# Substitutions in a minibinder against a flavodoxin domain-containing protein

The target was a flavodoxin domain-containing protein from the Terrabacteria group.

Target sequence: MSKVTLLYASIHHNNTKKVVDYIKNNLNDEINVLDITKTKYCDLSNSEYIIFASGIYHGSMHQSIVKYINDTDLIDKKIILFYTCGLRYKDYVASLGKKLIKKNAKYIGSCYCRGHDTNGFIKKMGGIGKSHPNEKDCFKVLIKIKKLMKKY

Starting binder: MEKTYKVAKYLSFKLVEKPDGRYDLWAYDENLDEEYEVLPDISKETLQMFLKGFFAEPERNGVEPSVEDADGEEVDVDDFKALN

In silico complex, binder last:
Amino acid sequence: MSKVTLLYASIHHNNTKKVVDYIKNNLNDEINVLDITKTKYCDLSNSEYIIFASGIYHGSMHQSIVKYINDTDLIDKKIILFYTCGLRYKDYVASLGKKLIKKNAKYIGSCYCRGHDTNGFIKKMGGIGKSHPNEKDCFKVLIKIKKLMKKY
Amino acid sequence: MEKTYKVAKYLSFKLVEKPDGRYDLWAYDENLDEEYEVLPDISKETLQMFLKGFFAEPERNGVEPSVEDADGEEVDVDDFKALN
Repeated sequence: MSKVTLLYASIHHNNTKKVVDYIKNNLNDEINVLDITKTKYCDLSNSEYIIFASGIYHGSMHQSIVKYINDTDLIDKKIILFYTCGLRYKDYVASLGKKLIKKNAKYIGSCYCRGHDTNGFIKKMGGIGKSHPNEKDCFKVLIKIKKLMKKY
Repeated sequence: MEKTYKVAKYLSFKLVEKPDGRYDLWAYDENLDEEYEVLPDISKETLQMFLKGFFAEPERNGVEPSVEDADGEEVDVDDFKALN
């Protein structure tokens, strides 16, 4: 039996929470979903898969996700990194993925979708991705997550 | 008039110049296999401000933009940046 724990941080525009709620309601596996910004402790002993989810802040995932990964024993856990962003011009999780491998986690992949972004120079232009994430985005993410879990 | 610019490893911009001198800016994300509108109906000044900010991003590395005209001919990326 596969047990999935999804730990998320969702700060602006509910971008990440929209997708997380969709995943919670549509993933057939047993899933435990926790807001990492409100949770001091999560027992991962029975979790085979861990999904970390957030938007992109200063070129990486939210620091609560990064700190949790730094501070937590993830040996042999199968990790998926999911993020929302306005434009994907680089692999925002490349270094975090390398960190997971160095900590002997089983980093099995990442996925992303568009979200409403009003940060930096984009704010002057009214933001980008205003209609995202949408249901098509959520479905594509769910399918990618299912694919990763089936393969690994 | 449409021009496409590869601006990162898996990301391209498509710039559509309209008869009134305004622009639509689109992106194509190769990883998602999606084309989407980034900034609709913007002035040349707004487009220039966006491009200046985008290329000033300190964490964007690796790929020099390449530019193709509507016939698929490669053009100098400095011409794209000189939209200014």

All structures and effects on binding described here were computational predictions, not measurements.

## Round 1: E to R at position 57

The starting design served as the reference, and its helical E57 only grazed target Y89. The substitution was predicted to be harmful. No reliable binding pose emerged, and so faint an original contact did little to explain why.

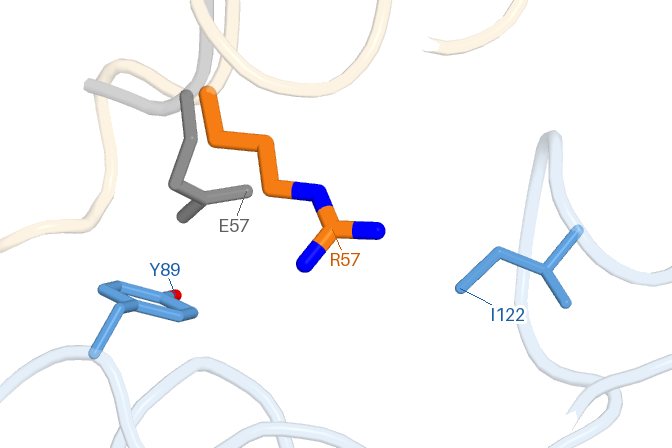
E to R at position 57 near target Y89 and I122, with the old side chain gray, the new one orange and target residues blue. Only one of the repeated predictions is pictured each time, with dashes for its possible hydrogen bonds; some don't hold up in repeat predictions, and the text doesn't count them.

## Round 2: L to P at position 11

Binder L11, in the second strand, packed against target L87 and Y89. Proline was predicted to be neutral. It made no stable contact, and the binder shifted: its Y10 and F13 met target Y89, while its D29 moved from target Y112 to R114. These contacts may have offset the losses.

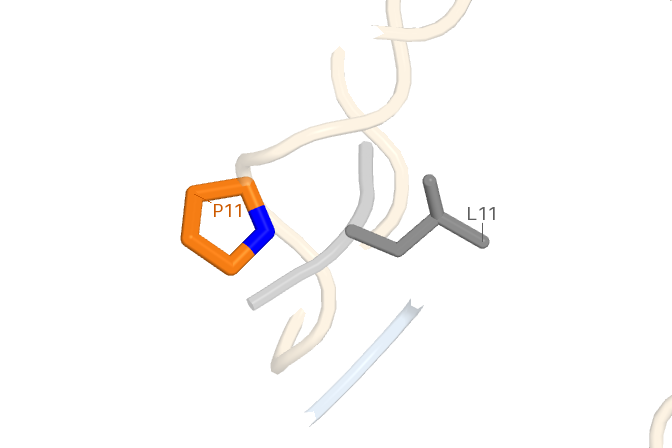
L to P at position 11, with the old binder overlaid on the new pose.

## Round 3: L to V at position 39

Binder L39, in the fourth strand, rested on target M125. Predicted affinity was essentially unchanged. Valine still reached M125, suggesting that a shorter hydrophobic side chain sufficed.

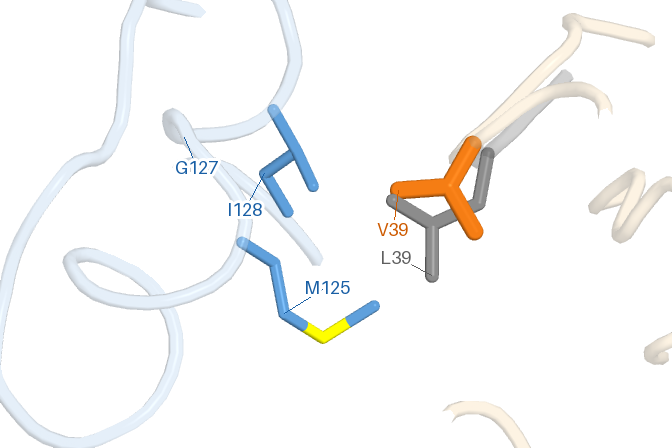
L to V at position 39 near target M125, G127 and I128.

## Round 4: N to Y at position 31

The binder's loop residue N31 packed against target Y112 and hydrogen-bonded to it. Tyrosine was predicted to be harmless, though no improvement. It kept the packing without the hydrogen bond, which was therefore probably dispensable.

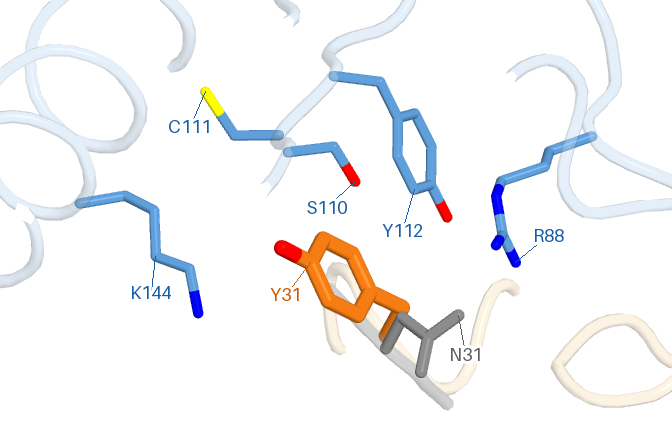
N to Y at position 31 near target R88, Y112 and K144.

## Round 5: F to Y at position 13

Binder F13, in the second strand, lay against target L87. Predicted affinity decreased sharply. The variant could not be placed with confidence, perhaps because the added hydroxyl fitted poorly in this hydrophobic contact.

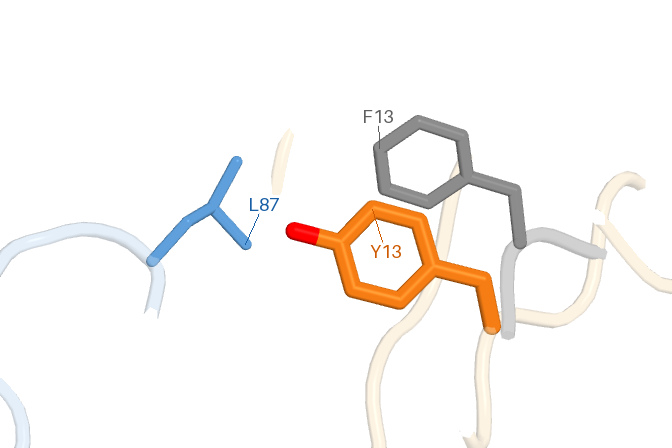
F to Y at position 13 near target L87, with the variant overlaid on the earlier pose.

## Round 6: F to Y at position 54

On the binder's helix, F54 packed against target Y89. This substitution was expected to hurt binding. No dependable pose was found, possibly because the site favored a wholly nonpolar ring.

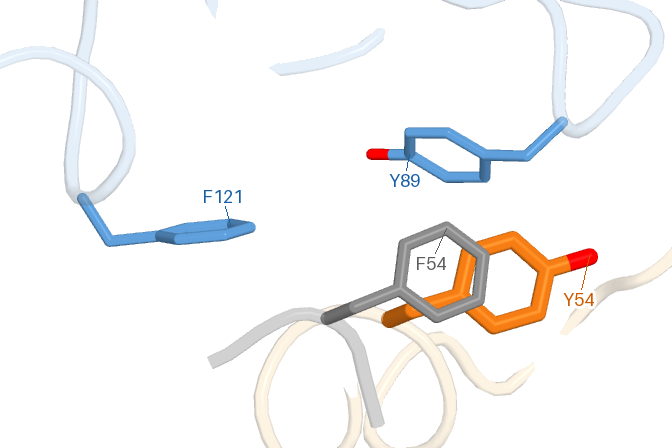
F to Y at position 54 near target Y89 and F121.

## Round 7: L to K at position 32

The binder's loop residue L32 leaned on target Y112. Lysine was predicted to be deleterious. The pose became uncertain, and a flexible, charged chain may have covered the aromatic ring less well than leucine.

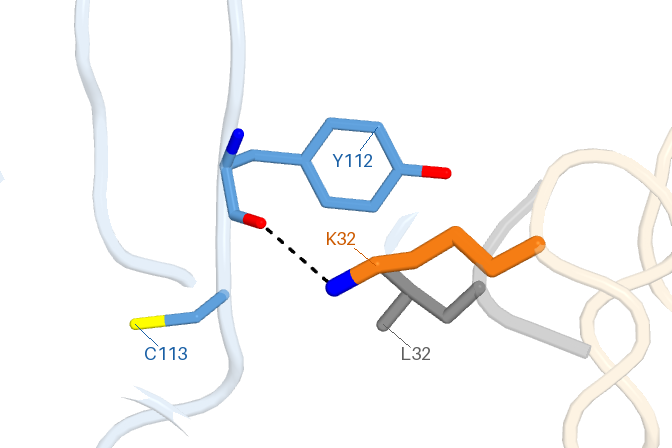
L to K at position 32 near target Y112 and C113.

## Round 8: F to S at position 13

Binder F13 still contacted target L87 in the reference. With serine, predicted affinity stayed about level. S13 had no lasting contact, and the binder moved, its D29 leaving target Y112 for a salt bridge with R114 and its Y10 meeting target K90. A small side chain may have allowed a rearrangement that bulky tyrosine did not.

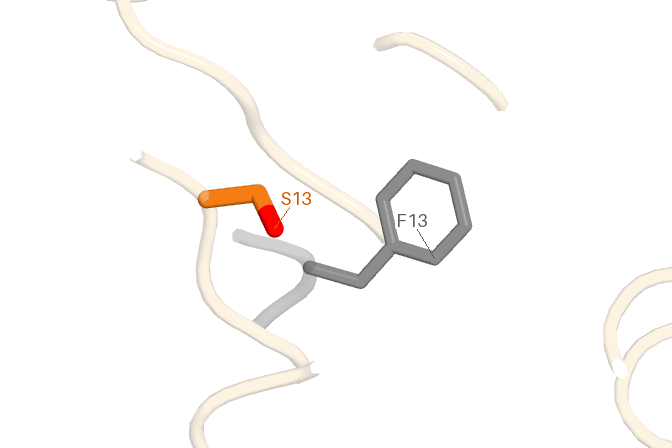
F to S at position 13, with the old binder overlaid on the new pose.

## Round 9: G to Y at position 53

Binder G53, in the helix, just brushed target F121. Predicted affinity decreased. No convincing pose remained, suggesting little room for a ring where there had been no side chain.

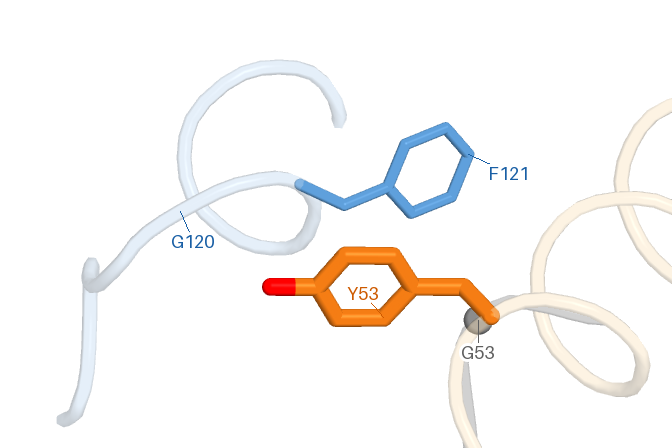
G to Y at position 53 near target G120 and F121.

## Round 10: L to V at position 32

This round returned to binder L32, which sat against target Y112. Valine was predicted to be harmful. As with lysine, the binder's placement was unreliable, so leucine's length and shape probably mattered alongside its hydrophobicity.

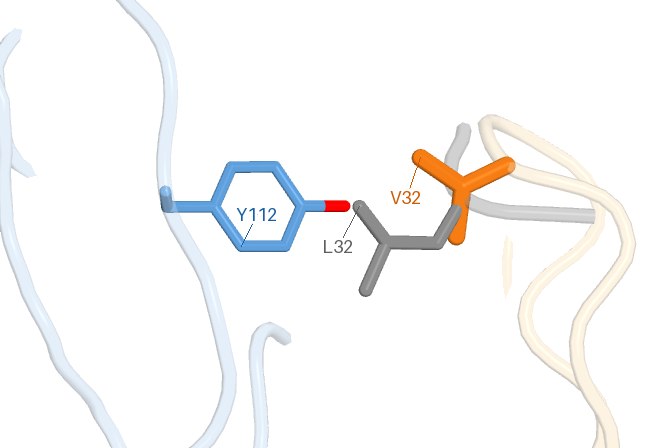
L to V at position 32 near target Y112, with the variant overlaid on the earlier pose.

## Round 11: F to H at position 54

The ring of binder F54 rested on target Y89. Histidine was predicted to be deleterious. It kept that packing and added a hydrogen bond to Y89, while binder V7 and F13 also reached Y89. Taken with the tyrosine result, this suggested that ring polarity cost more here than a hydrogen bond repaid.

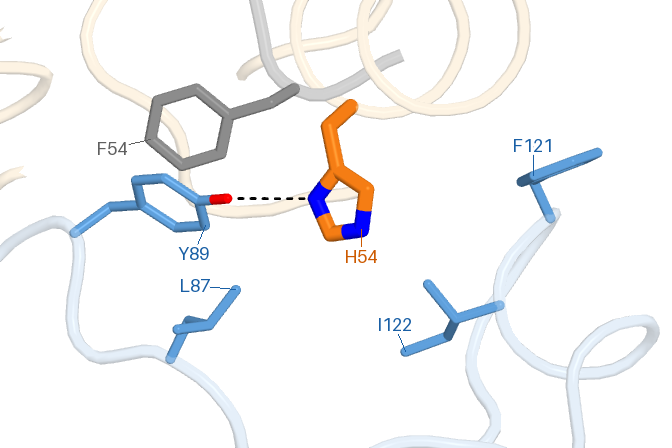
F to H at position 54 near target L87, Y89, F121 and I122.

## Round 12: F to D at position 50

The binder's helical F50 packed against target F121 and M125. Aspartate was expected to hurt binding. It gave no trustworthy pose, probably because a short, charged group poorly matched this hydrophobic patch.

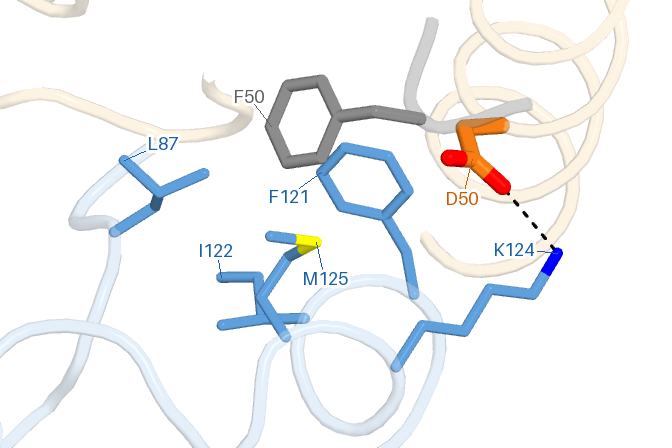
F to D at position 50 near target L87, F121 and M125.

## Round 13: L to A at position 39

Binder L39 contacted target M125 in the reference. The substitution was predicted to be neutral. Alanine scarcely reached M125, while binder Y36 gained a hydrogen bond to the backbone of target G86. As with valine, the full leucine side chain appeared unnecessary.

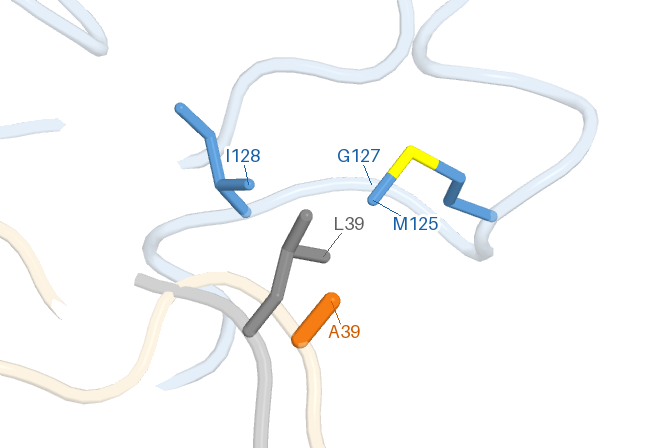
L to A at position 39 near target M125, G127 and I128.

## Round 14: M to E at position 49

Binder M49, in the helix, lay against target M125. Glutamate was predicted to be helpful, and this variant became the reference. E49 only skimmed target F121, K124 and M125. Attraction to the positive K124 may have contributed, but no salt bridge was seen and the contacts left the gain largely unexplained.

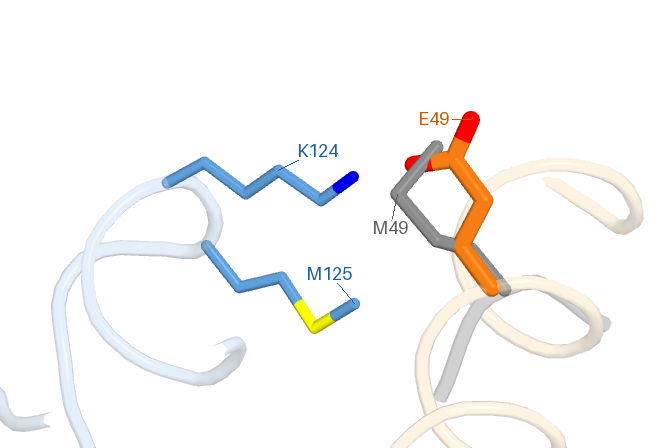
M to E at position 49 near target K124 and M125.

## Round 15: Y to E at position 10

The binder's loop residue Y10 made glancing contact with target R88. Predicted affinity increased, and the substitution joined E49 in the new reference. E10 formed a salt bridge with R88, so pairing opposite charges was the likely benefit.

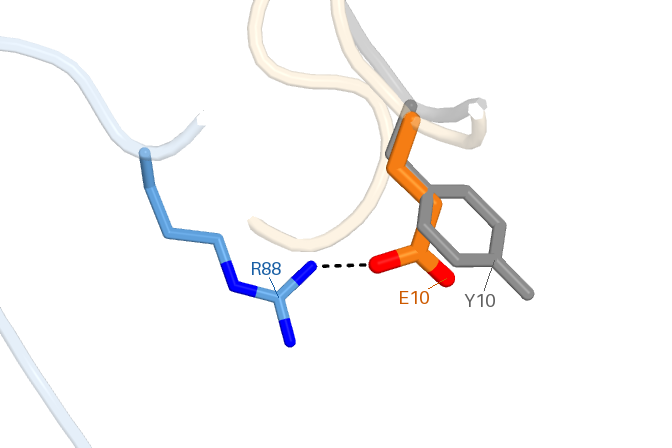
Y to E at position 10 near target R88.

## Round 16: E to Q at position 59

In the updated reference, the binder's helical E59 packed against target H58 and G59 and made a backbone hydrogen bond with target K90. Glutamine was predicted to be neutral and was not kept. Q59 held no persistent contact, but binder E49 gained a salt bridge with target K124 and binder P58 met target Y89, perhaps compensating.

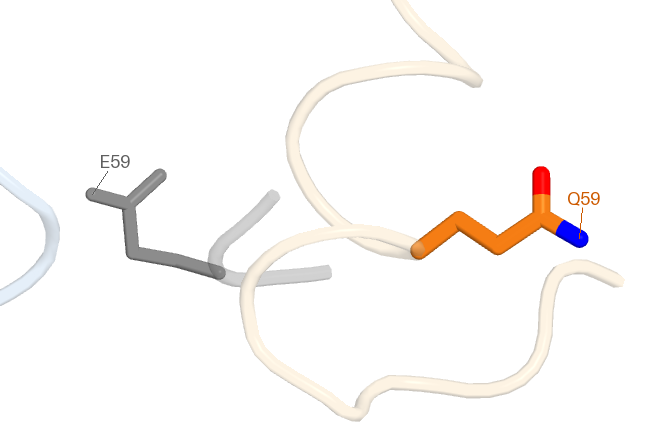
E to Q at position 59, with the old binder overlaid on the new pose.

## Round 17: G to W at position 53

Binder G53 still lay at the edge of target F121. Tryptophan was predicted to be harmful. It packed against target F121 and I122, but binder L39, E57 and E59 lost contact with target I128, F121 and H58, respectively. As with tyrosine, the bulk may have kept the helix from seating well.

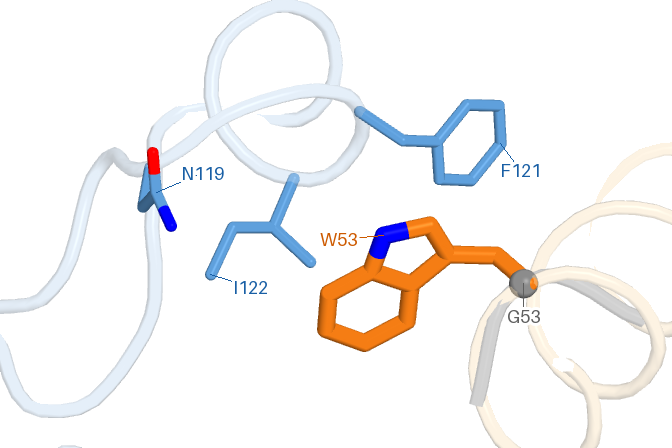
G to W at position 53 near target N119, F121 and I122.

## Round 18: P to A at position 58

Binder P58, within the helix, had no consistent contact with the target. Alanine was predicted to be strongly beneficial, making this variant the reference. A58 packed against target Y89, and binder E57 gained both packing and a hydrogen bond there. Binder N61 reached target H58, while binder E59 and R60 lost contacts. Proline cannot donate a backbone hydrogen bond, so replacing it probably let the helix settle better around Y89.

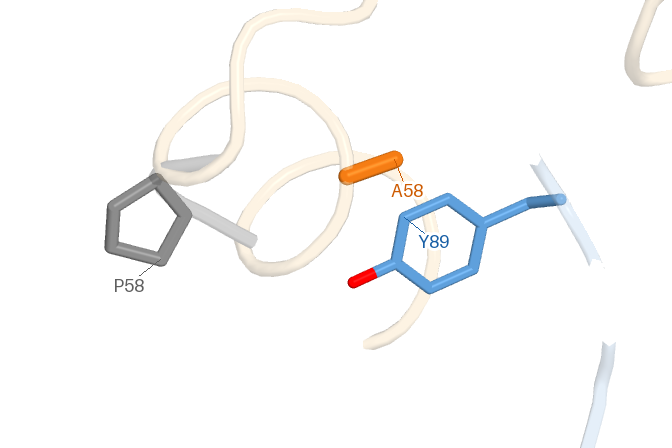
P to A at position 58 near target Y89, with the old binder overlaid on the new pose.

## Round 19: F to W at position 50

Binder F50 covered target F121 and M125. With tryptophan, predicted affinity decreased, and the reference stood. W50 touched target L87, F121 and I122 but not M125, while binder F13 lost target L87 and binder L39 lost target I128. Together with aspartate, this suggested that the site needed a hydrophobic group of about phenylalanine's size.

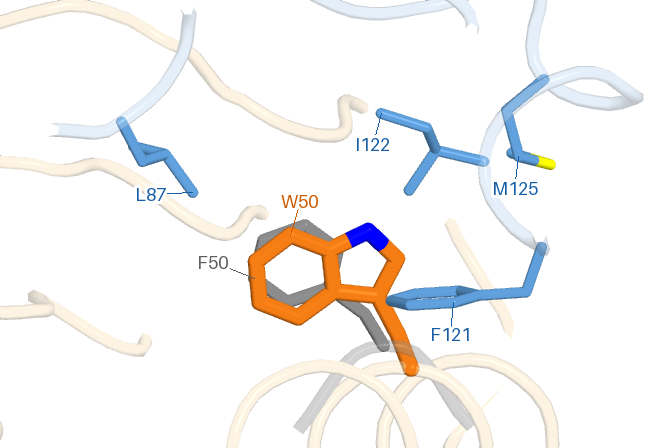
F to W at position 50 near target L87, F121, I122 and M125.

## The final design

The best design came from round 18 and combined Y to E at position 10, M to E at position 49 and P to A at position 58. Its predicted binding was far better than that of the starting design, and its interface was modelled with confidence.

Final binder: MEKTYKVAKELSFKLVEKPDGRYDLWAYDENLDEEYEVLPDISKETLQEFLKGFFAEAERNGVEPSVEDADGEEVDVDDFKALN

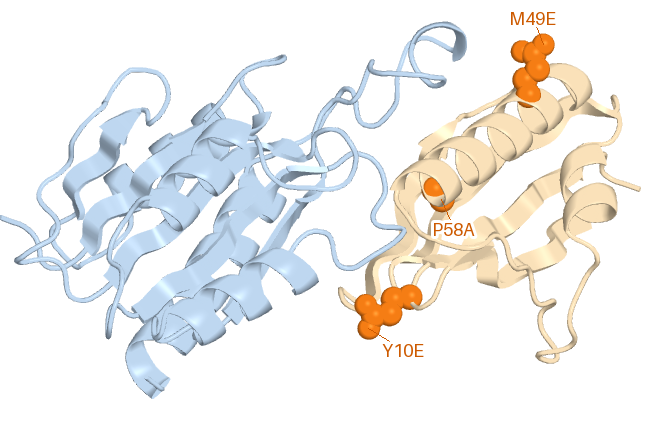
The final complex, with the target pale blue, the binder pale orange and the substituted side chains as orange spheres.

## What the predictions favored

The predictions favored hydrophobic cover over target L87, Y89, F121 and M125, with phenylalanine at binder positions 50 and 54 and leucine at 32 against target Y112. Binder L11, F13 and Y36 also covered target L87, although 11 and 13 accepted proline and serine, respectively, with a shifted pose. Positions 31, 39 and 59 tolerated the substitutions tried.

The gains came from glutamate at binder position 10, paired with target R88, glutamate at 49 near target K124, and above all alanine in place of proline at 58. In that design, binder E57, A58, N61 and V63 gathered around target Y89.

On the binder, the predictions argued against large rings at 53, polar rings at 54, tyrosine at 13, aspartate or tryptophan at 50, lysine or valine at 32, and arginine at 57. New contacts alone did not ensure better predicted binding, especially when neighboring residues lost theirs.